# Design review: a minibinder against a bacterial DUF2283 protein

The target is a bacterial protein containing a DUF2283 domain, and the sequence used may cover only one domain of it. The binding site lies mostly on strands and nearby loops, mixing acidic side chains with small nonpolar patches.

Target sequence: MKITYDSQADALYIGLRDTQAHDNVDIEEGVSADLDTAGHVIGFEILDASKRLTPAELHSLHVENLTILPGDEAARVP

Starting binder, 78 residues: SKERLLSYLEALKDAAEAKDEEEKLIRHAELKTFVEESEDAAKYRDVILNQMQGVEEKGLGLVDVKKMAKRMISLVKN

Predicted complex (target, then binder):
């Protein structure tokens, strides 16, 4: 998953899959989804991002309940 | 005067949404000329031309053109 911000366009992108968009559809004003050829969502674009988020919020990422696949989990956990 | 710039951007967005390749090319060329020459676009000239160049380099795909037009409309409307 990749999150990018274009400061010139003031557009935030949340990429779920690294594939080429076949279509883009509006969810609401300034919020849209990129679709693949099968119609599955592969990313979200949020316009006017600086008007929706403060600078602190725009620079912060909070991740909860991220699960790592089983394996050498004990070797990777502090 | 940003109303004239928005009119050109909306026309390009509508052409891309309609999946009209010929209209898309016409509206893209008209927007580029307006942005390059009109004082009404001067504030946004550099950012719009940069975004248009990026879409041109990707081959002016309908999705890329639509997304670019939407970003610029949002930026200009604020």
């Amino acid at each position: 998953m990749k999150i990018t911000y274009d400061s010139q366009a003031d557009a935030l992108y949340i990429g779920l899959r690294d594939t080429q968009a076949h279509d883009n559809v509006d969810i609401e004003e300034g919020v849209s989804a990129d679709l693949d050829t099968a119609g599955h969502v592969i990313g979200f674009e949020i316009l006017d991002a600086s008007k929706r988020l403060t600078p602190a919020e725009l620079h912060s990422l909070h991740v909860e309940n991220l699960t790592i696949l089983p394996g050498d989990e004990a070797a990777r956990v502090p | 005067s940003k109303e004239r710039l928005l009119s050109y951007l909306e026309a390009l967005k509508d052409a891309a949404e309609a999946k009209d390749e010929e209209e898309k090319l016409i509206r893209h060329a008209e927007l580029k000329t307006f942005v390059e020459e009109s004082e009404d676009a001067a504030k946004y000239r550099d950012v719009i031309l940069n975004q248009m160049q990026g879409v041109e380099e990707k081959g002016l795909g309908l999705v890329d053109v639509k997304k670019m037009a939407k970003r610029m409309i949002s930026l200009v409307k604020n």

The starting binder meets this site mainly through helix 4, with additional contacts from helix 3. All structures and binding effects described here are computed, and none has been tested experimentally. Each candidate mutates the binder and is compared with the working design, initially the starting sequence.

## H28->Y and S74->V

H28 in helix 2 has no steady target contact, while S74 in helix 4 rests against target L47 and hydrogen-bonds to target D48. Predicted affinity is essentially unchanged, and neither mutation is kept. Y28 stays off the interface. V74 touches both target residues but cannot hydrogen-bond, and binder N78 loses its bond to target K51, so gains and losses may cancel.

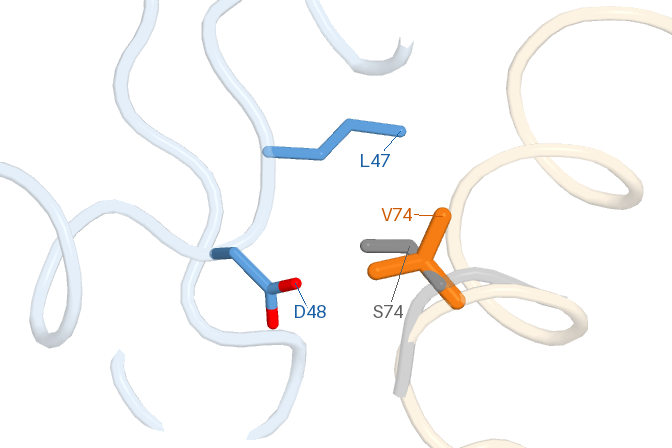
S74->V beside target L47 and D48, with the old side chain gray, the new one orange and target residues blue. The close-ups each come from a single predicted structure, whose polar contacts are dashed; the description keeps to bonds found in a majority of the models.

## R71->K

R71 in helix 4 lies across target A9, A11, E45 and L47, forming a salt bridge with E45. Lysine is predicted to be tolerated, without earning adoption. It touches the same residues but pairs with target D6 instead, suggesting that either long, positive side chain can serve here.

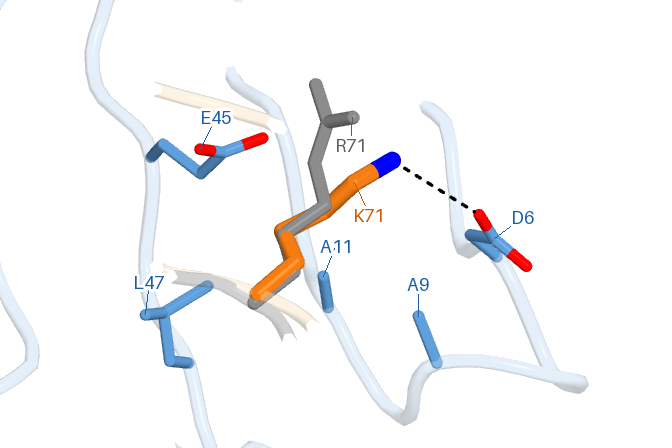
R71->K among target D6, A9, A11, E45 and L47.

## K67->E and N78->F

K67 in helix 4 contacts target N24 and forms a salt bridge with target D34; the terminal N78 touches target K51 and makes a backbone hydrogen bond to it. The modelled interface deteriorates sharply, and the pair is dropped. No reliable binding arrangement emerges. Repulsion between E67 and target D34 is plausible, but cannot be separated from the effect of F78.

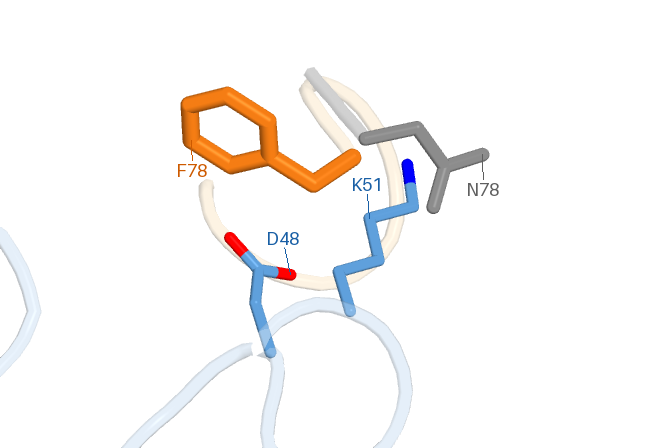
N78->F laid onto the working design's pose, near target D48 and K51.

## L62->I

L62 sits in helix 4 without a steady target contact. Predicted affinity holds level, so leucine stays. Isoleucine also makes no lasting contact, consistent with a conservative swap outside the interface.

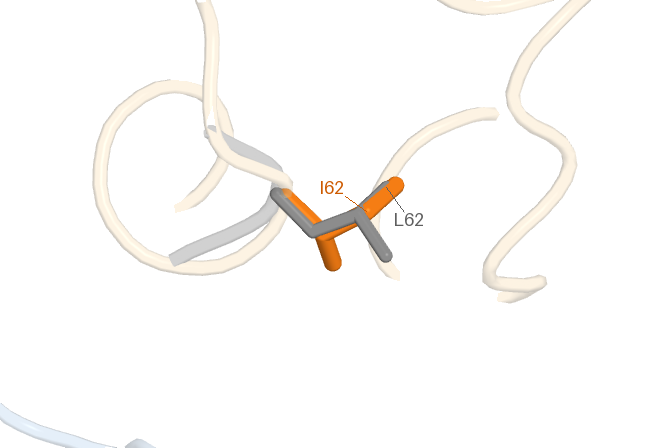
L62->I, with no target residue close enough to draw.

## K70->S and R71->Y

K70 in helix 4 hydrogen-bonds to target N24 and pairs with target D26, next to R71's salt bridge with target E45. Predicted affinity decreases greatly, and both mutations are discarded. The candidate's placement on the target is uncertain. Removing two positive charges from an acidic site probably contributes, as may tyrosine's bulk.

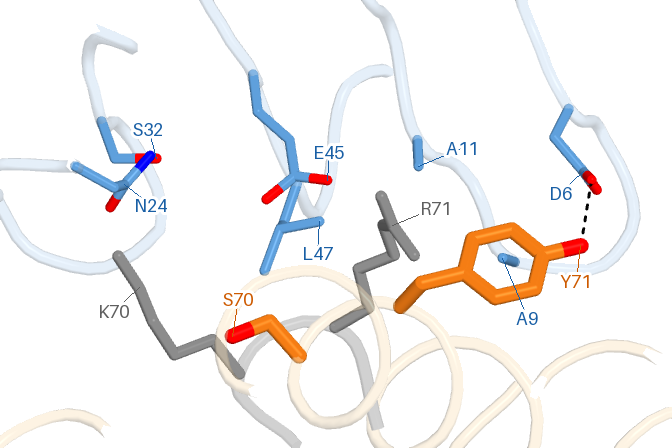
K70->S and R71->Y with target D6, A9, A11, N24, S32, E45 and L47.

## K70->M and L75->D

K70 engages target N24 and D26, while L75, further along helix 4, only grazes target Q8 and A9. The combination is predicted to be damaging and is set aside. M70 trades its polar contacts for packing against target L47, D75 merely brushes target Q8, and binder N50 and Q51 lose their hydrogen bonds. Either the lost positive charge or the added negative one could be responsible.

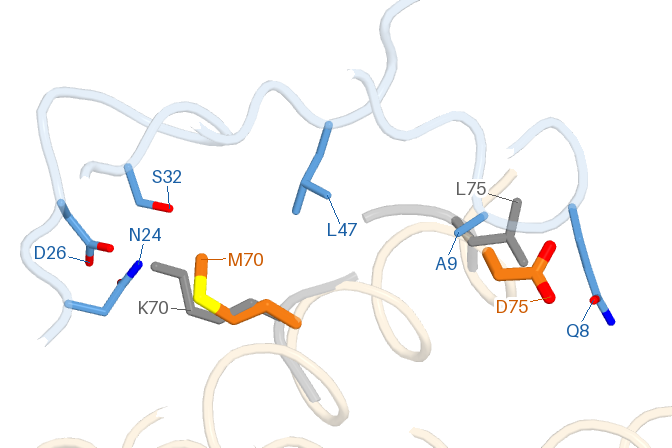
K70->M and L75->D near target Q8, A9, N24, D26 and L47.

## E17->D and K70->L

E17 in helix 1 lies near the like-charged target D26, K70's salt-bridge partner. The modelled interface rates about the same, leaving the working design in place. D17 retains the charge conflict, and L70 makes only glancing contacts. Binder K19 now pairs with target D23 and binder K66 gains contacts with target N24, which may compensate. The salt bridge from position 70 appears dispensable in this setting.

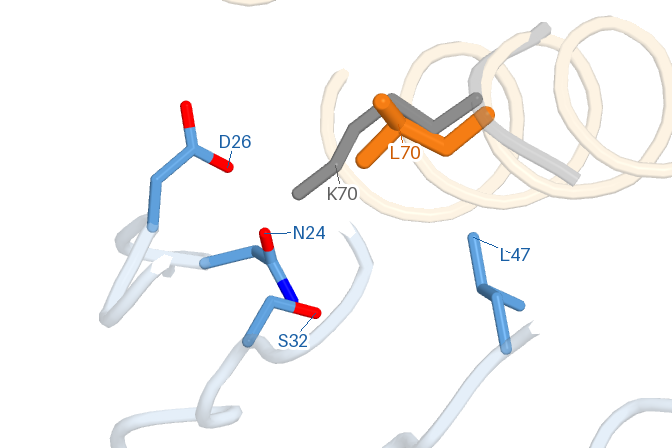
K70->L beside target N24, D26, S32 and L47.

## L75->H

L75 lightly touches target Q8 and A9. Predicted affinity decreases, so leucine is retained. Histidine makes similarly faint contacts, while binder N78 loses its hydrogen bond to target K51. The local contacts explain little, though a nonpolar residue may better support this end of the helix.

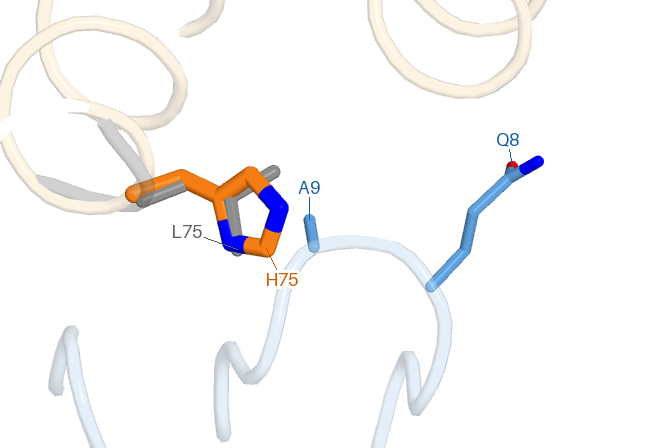
L75->H next to target Q8 and A9.

## K67->R and M72->G

K67 contacts target N24 and D34, and M72 in helix 4 rests on target A9. The modelled interface deteriorates, and neither mutation goes forward. R67 forms salt bridges with both target D34 and E45, but G72 loses its contact and binder R71 leaves target L47. Lost packing and glycine's poor helix propensity may outweigh the extra salt bridge, although arginine itself is not cleared.

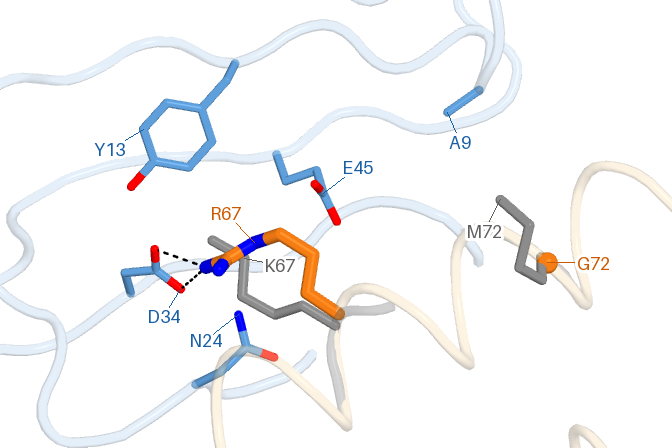
K67->R and M72->G with target A9, Y13, N24, D34 and E45.

## E17->Q and R71->T

E17 sits near target D26, and R71 spans the target patch from A9 to E45 and L47. This pair is predicted to be damaging and is not kept. Q17 removes the charge conflict without making a contact, while T71 reaches only target L47. Lost reach and charge at 71 are the likelier cause, given that lysine is tolerated there.

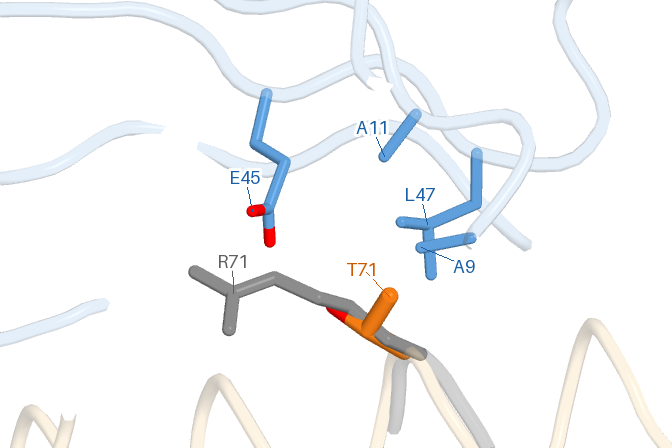
R71->T with target A9, A11, E45 and L47.

## V35->A

V35 in helix 2 makes no lasting contact with the target. Alanine is predicted to be neutral, and the working design stands. A35 is likewise off the interface, which probably explains the indifference.

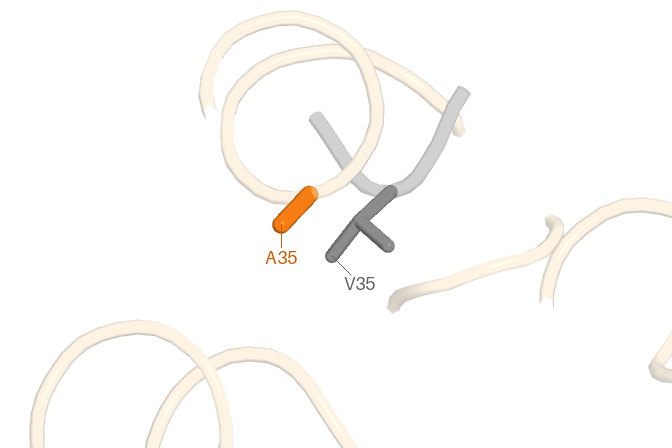
V35->A, with no target residue within drawing range.

## Q51->R and K58->L

Both positions are in helix 3, where Q51 hydrogen-bonds to target D6 and K58 has no steady target contact. Predicted affinity increases greatly, and this candidate becomes the working design. R51 forms a salt bridge with target D6 and a hydrogen bond to target Q8, while L58 stays off the interface. Binder K19 also pairs with target D23, and binder K66 gains contacts with target N24 as K67 and K70 lose theirs. R51's new bonds offer a plausible explanation, but an indirect contribution from L58 remains possible.

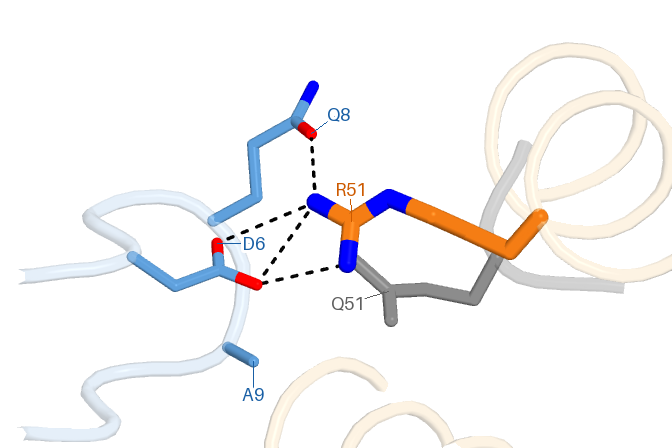
Q51->R beside target D6, Q8 and A9.

## R51->H and L75->M

R51 bonds with target D6 and Q8, and L75 now also rests against target Q8. The pair is predicted to be tolerated but brings no gain, so R51 and L75 remain. H51 hydrogen-bonds to target D6 and touches target Q8, while M75 skims target Q8 and A9. Engaging both D6 and Q8 may therefore matter more than the salt bridge itself.

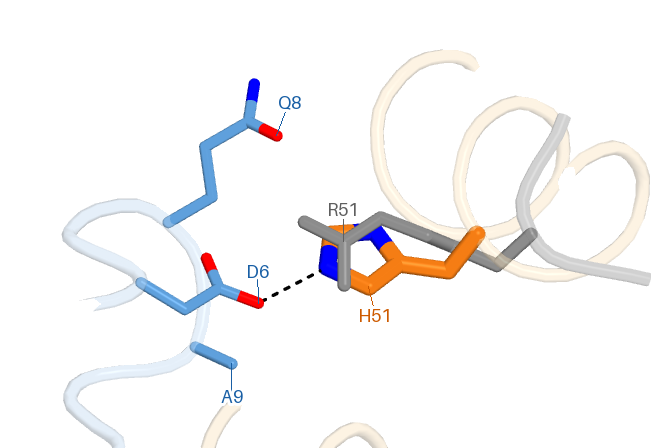
R51->H beside target D6, Q8 and A9.

## V63->G

V63, early in helix 4, packs against target D23. The modelled interface deteriorates, and valine stays. G63 makes a backbone hydrogen bond with target H22, and binder D64 and K70 gain hydrogen bonds while K66 loses one. The additions apparently cannot replace valine's packing, and glycine may also loosen the helix.

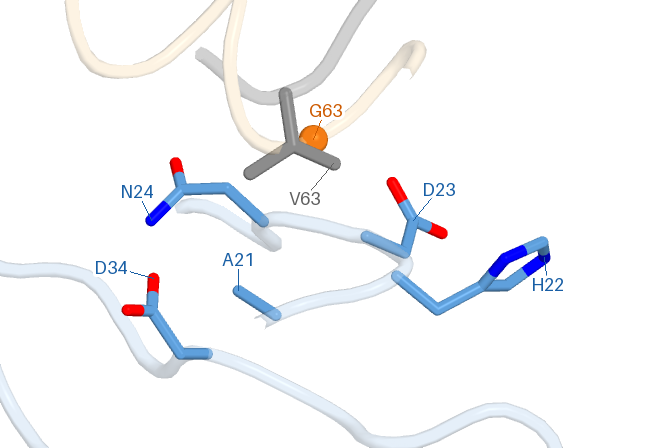
V63->G with target A21, H22, D23, N24 and D34.

## E17->R and V63->Q

E17 faces target D26, and V63 leans on target D23. Predicted affinity decreases steeply, and both mutations are dropped. Yet R17 forms a salt bridge with target D26, and Q63 touches target H22 and D23 and hydrogen-bonds to the backbone of target N24. These contacts do not explain the loss. A preference for valine at 63 would fit the glycine result, but R17 could also be responsible.

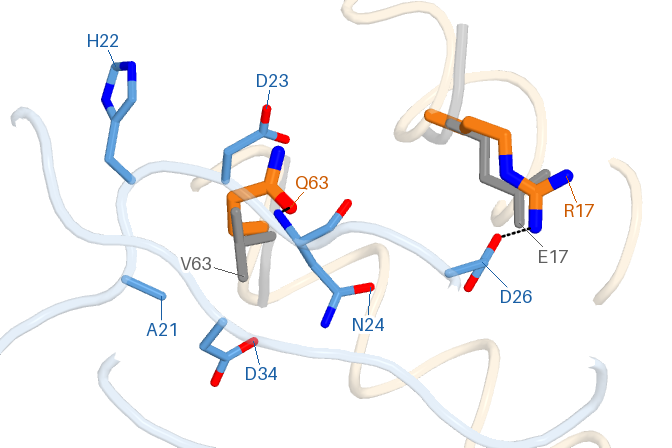
V63->Q and E17->R near target A21, H22, D23, N24, D26 and D34.

## K67->L

K67 lies against target D34 and forms a salt bridge with it. Leucine is predicted to be severely damaging, so lysine is kept. L67 only brushes target N24, D34 and E45. This single mutation suggests that the acidic patch needs a positive partner, in agreement with the earlier glutamate candidate.

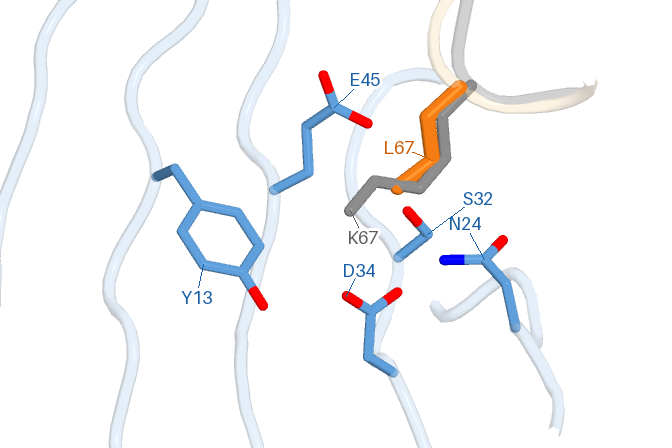
K67->L among target Y13, N24, S32, D34 and E45.

## S74->V

In the working design, S74 hydrogen-bonds to the backbone of target A9. The modelled interface improves, and the mutation is adopted. V74 packs against target L47, and binder V63 gains contact with target N24. Nonpolar packing apparently repays the lost hydrogen bond. The same mutation gave no gain alongside H28->Y in the starting sequence, so its value may depend on context.

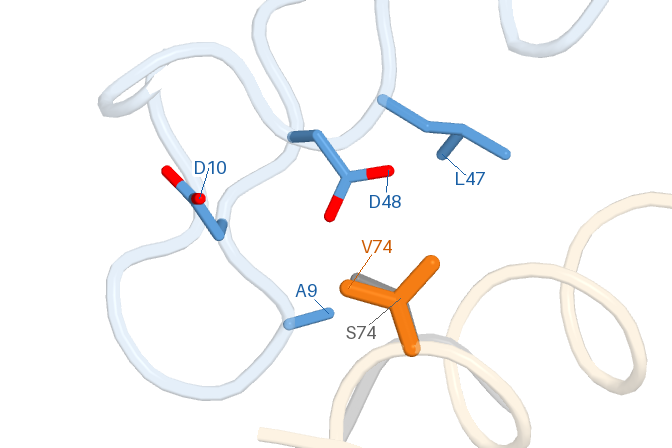
S74->V with target A9, D10, L47 and D48.

## The resulting design

The best design carries Q51->R, K58->L and S74->V. Its predicted affinity is far above that of the starting binder, and its interface is modelled with confidence.

Final sequence: SKERLLSYLEALKDAAEAKDEEEKLIRHAELKTFVEESEDAAKYRDVILNRMQGVEELGLGLVDVKKMAKRMIVLVKN

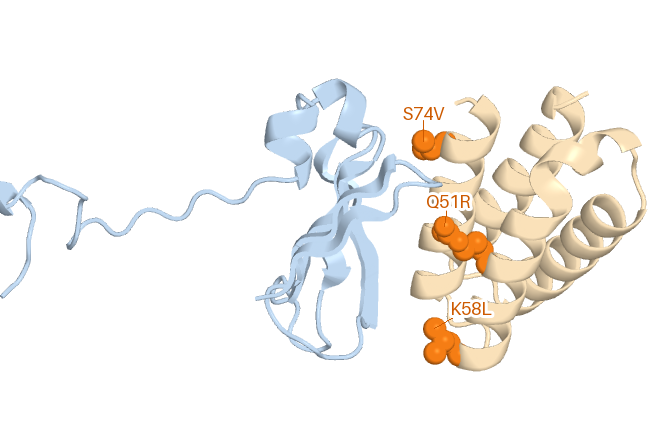
The whole final complex, with the target pale blue, the binder pale orange and side chains that differ from the start as orange spheres.

## What this target wants from a binder

The predictions favor long, positive side chains along helix 4, facing the target's acidic residues. The clearest case is K67 against target D34. Position 71 accepts arginine or lysine, which can pack on target A9 and A11 while reaching target D6 or E45. Binder K66 and K70 pair with target D26, and binder K19 with target D23, although K70 appears replaceable in one setting and the other two were never varied.

Position 51 favors a residue that engages both target D6 and Q8. Arginine, introduced with L58, accompanies the large predicted gain, and histidine is tolerated alongside M75. Nonpolar binder residues complete the interface: V63 against target A21, D23 and N24, V74 against target L47, and L75 against target Q8.

The predictions argue against leucine at 67, glycine at 63 and histidine at 75. Evidence from paired mutations also discourages acidic residues at 67 or 75, threonine or tyrosine at 71, glycine at 72, and R17 combined with Q63. An extra salt bridge or hydrogen bond does not by itself ensure higher predicted affinity.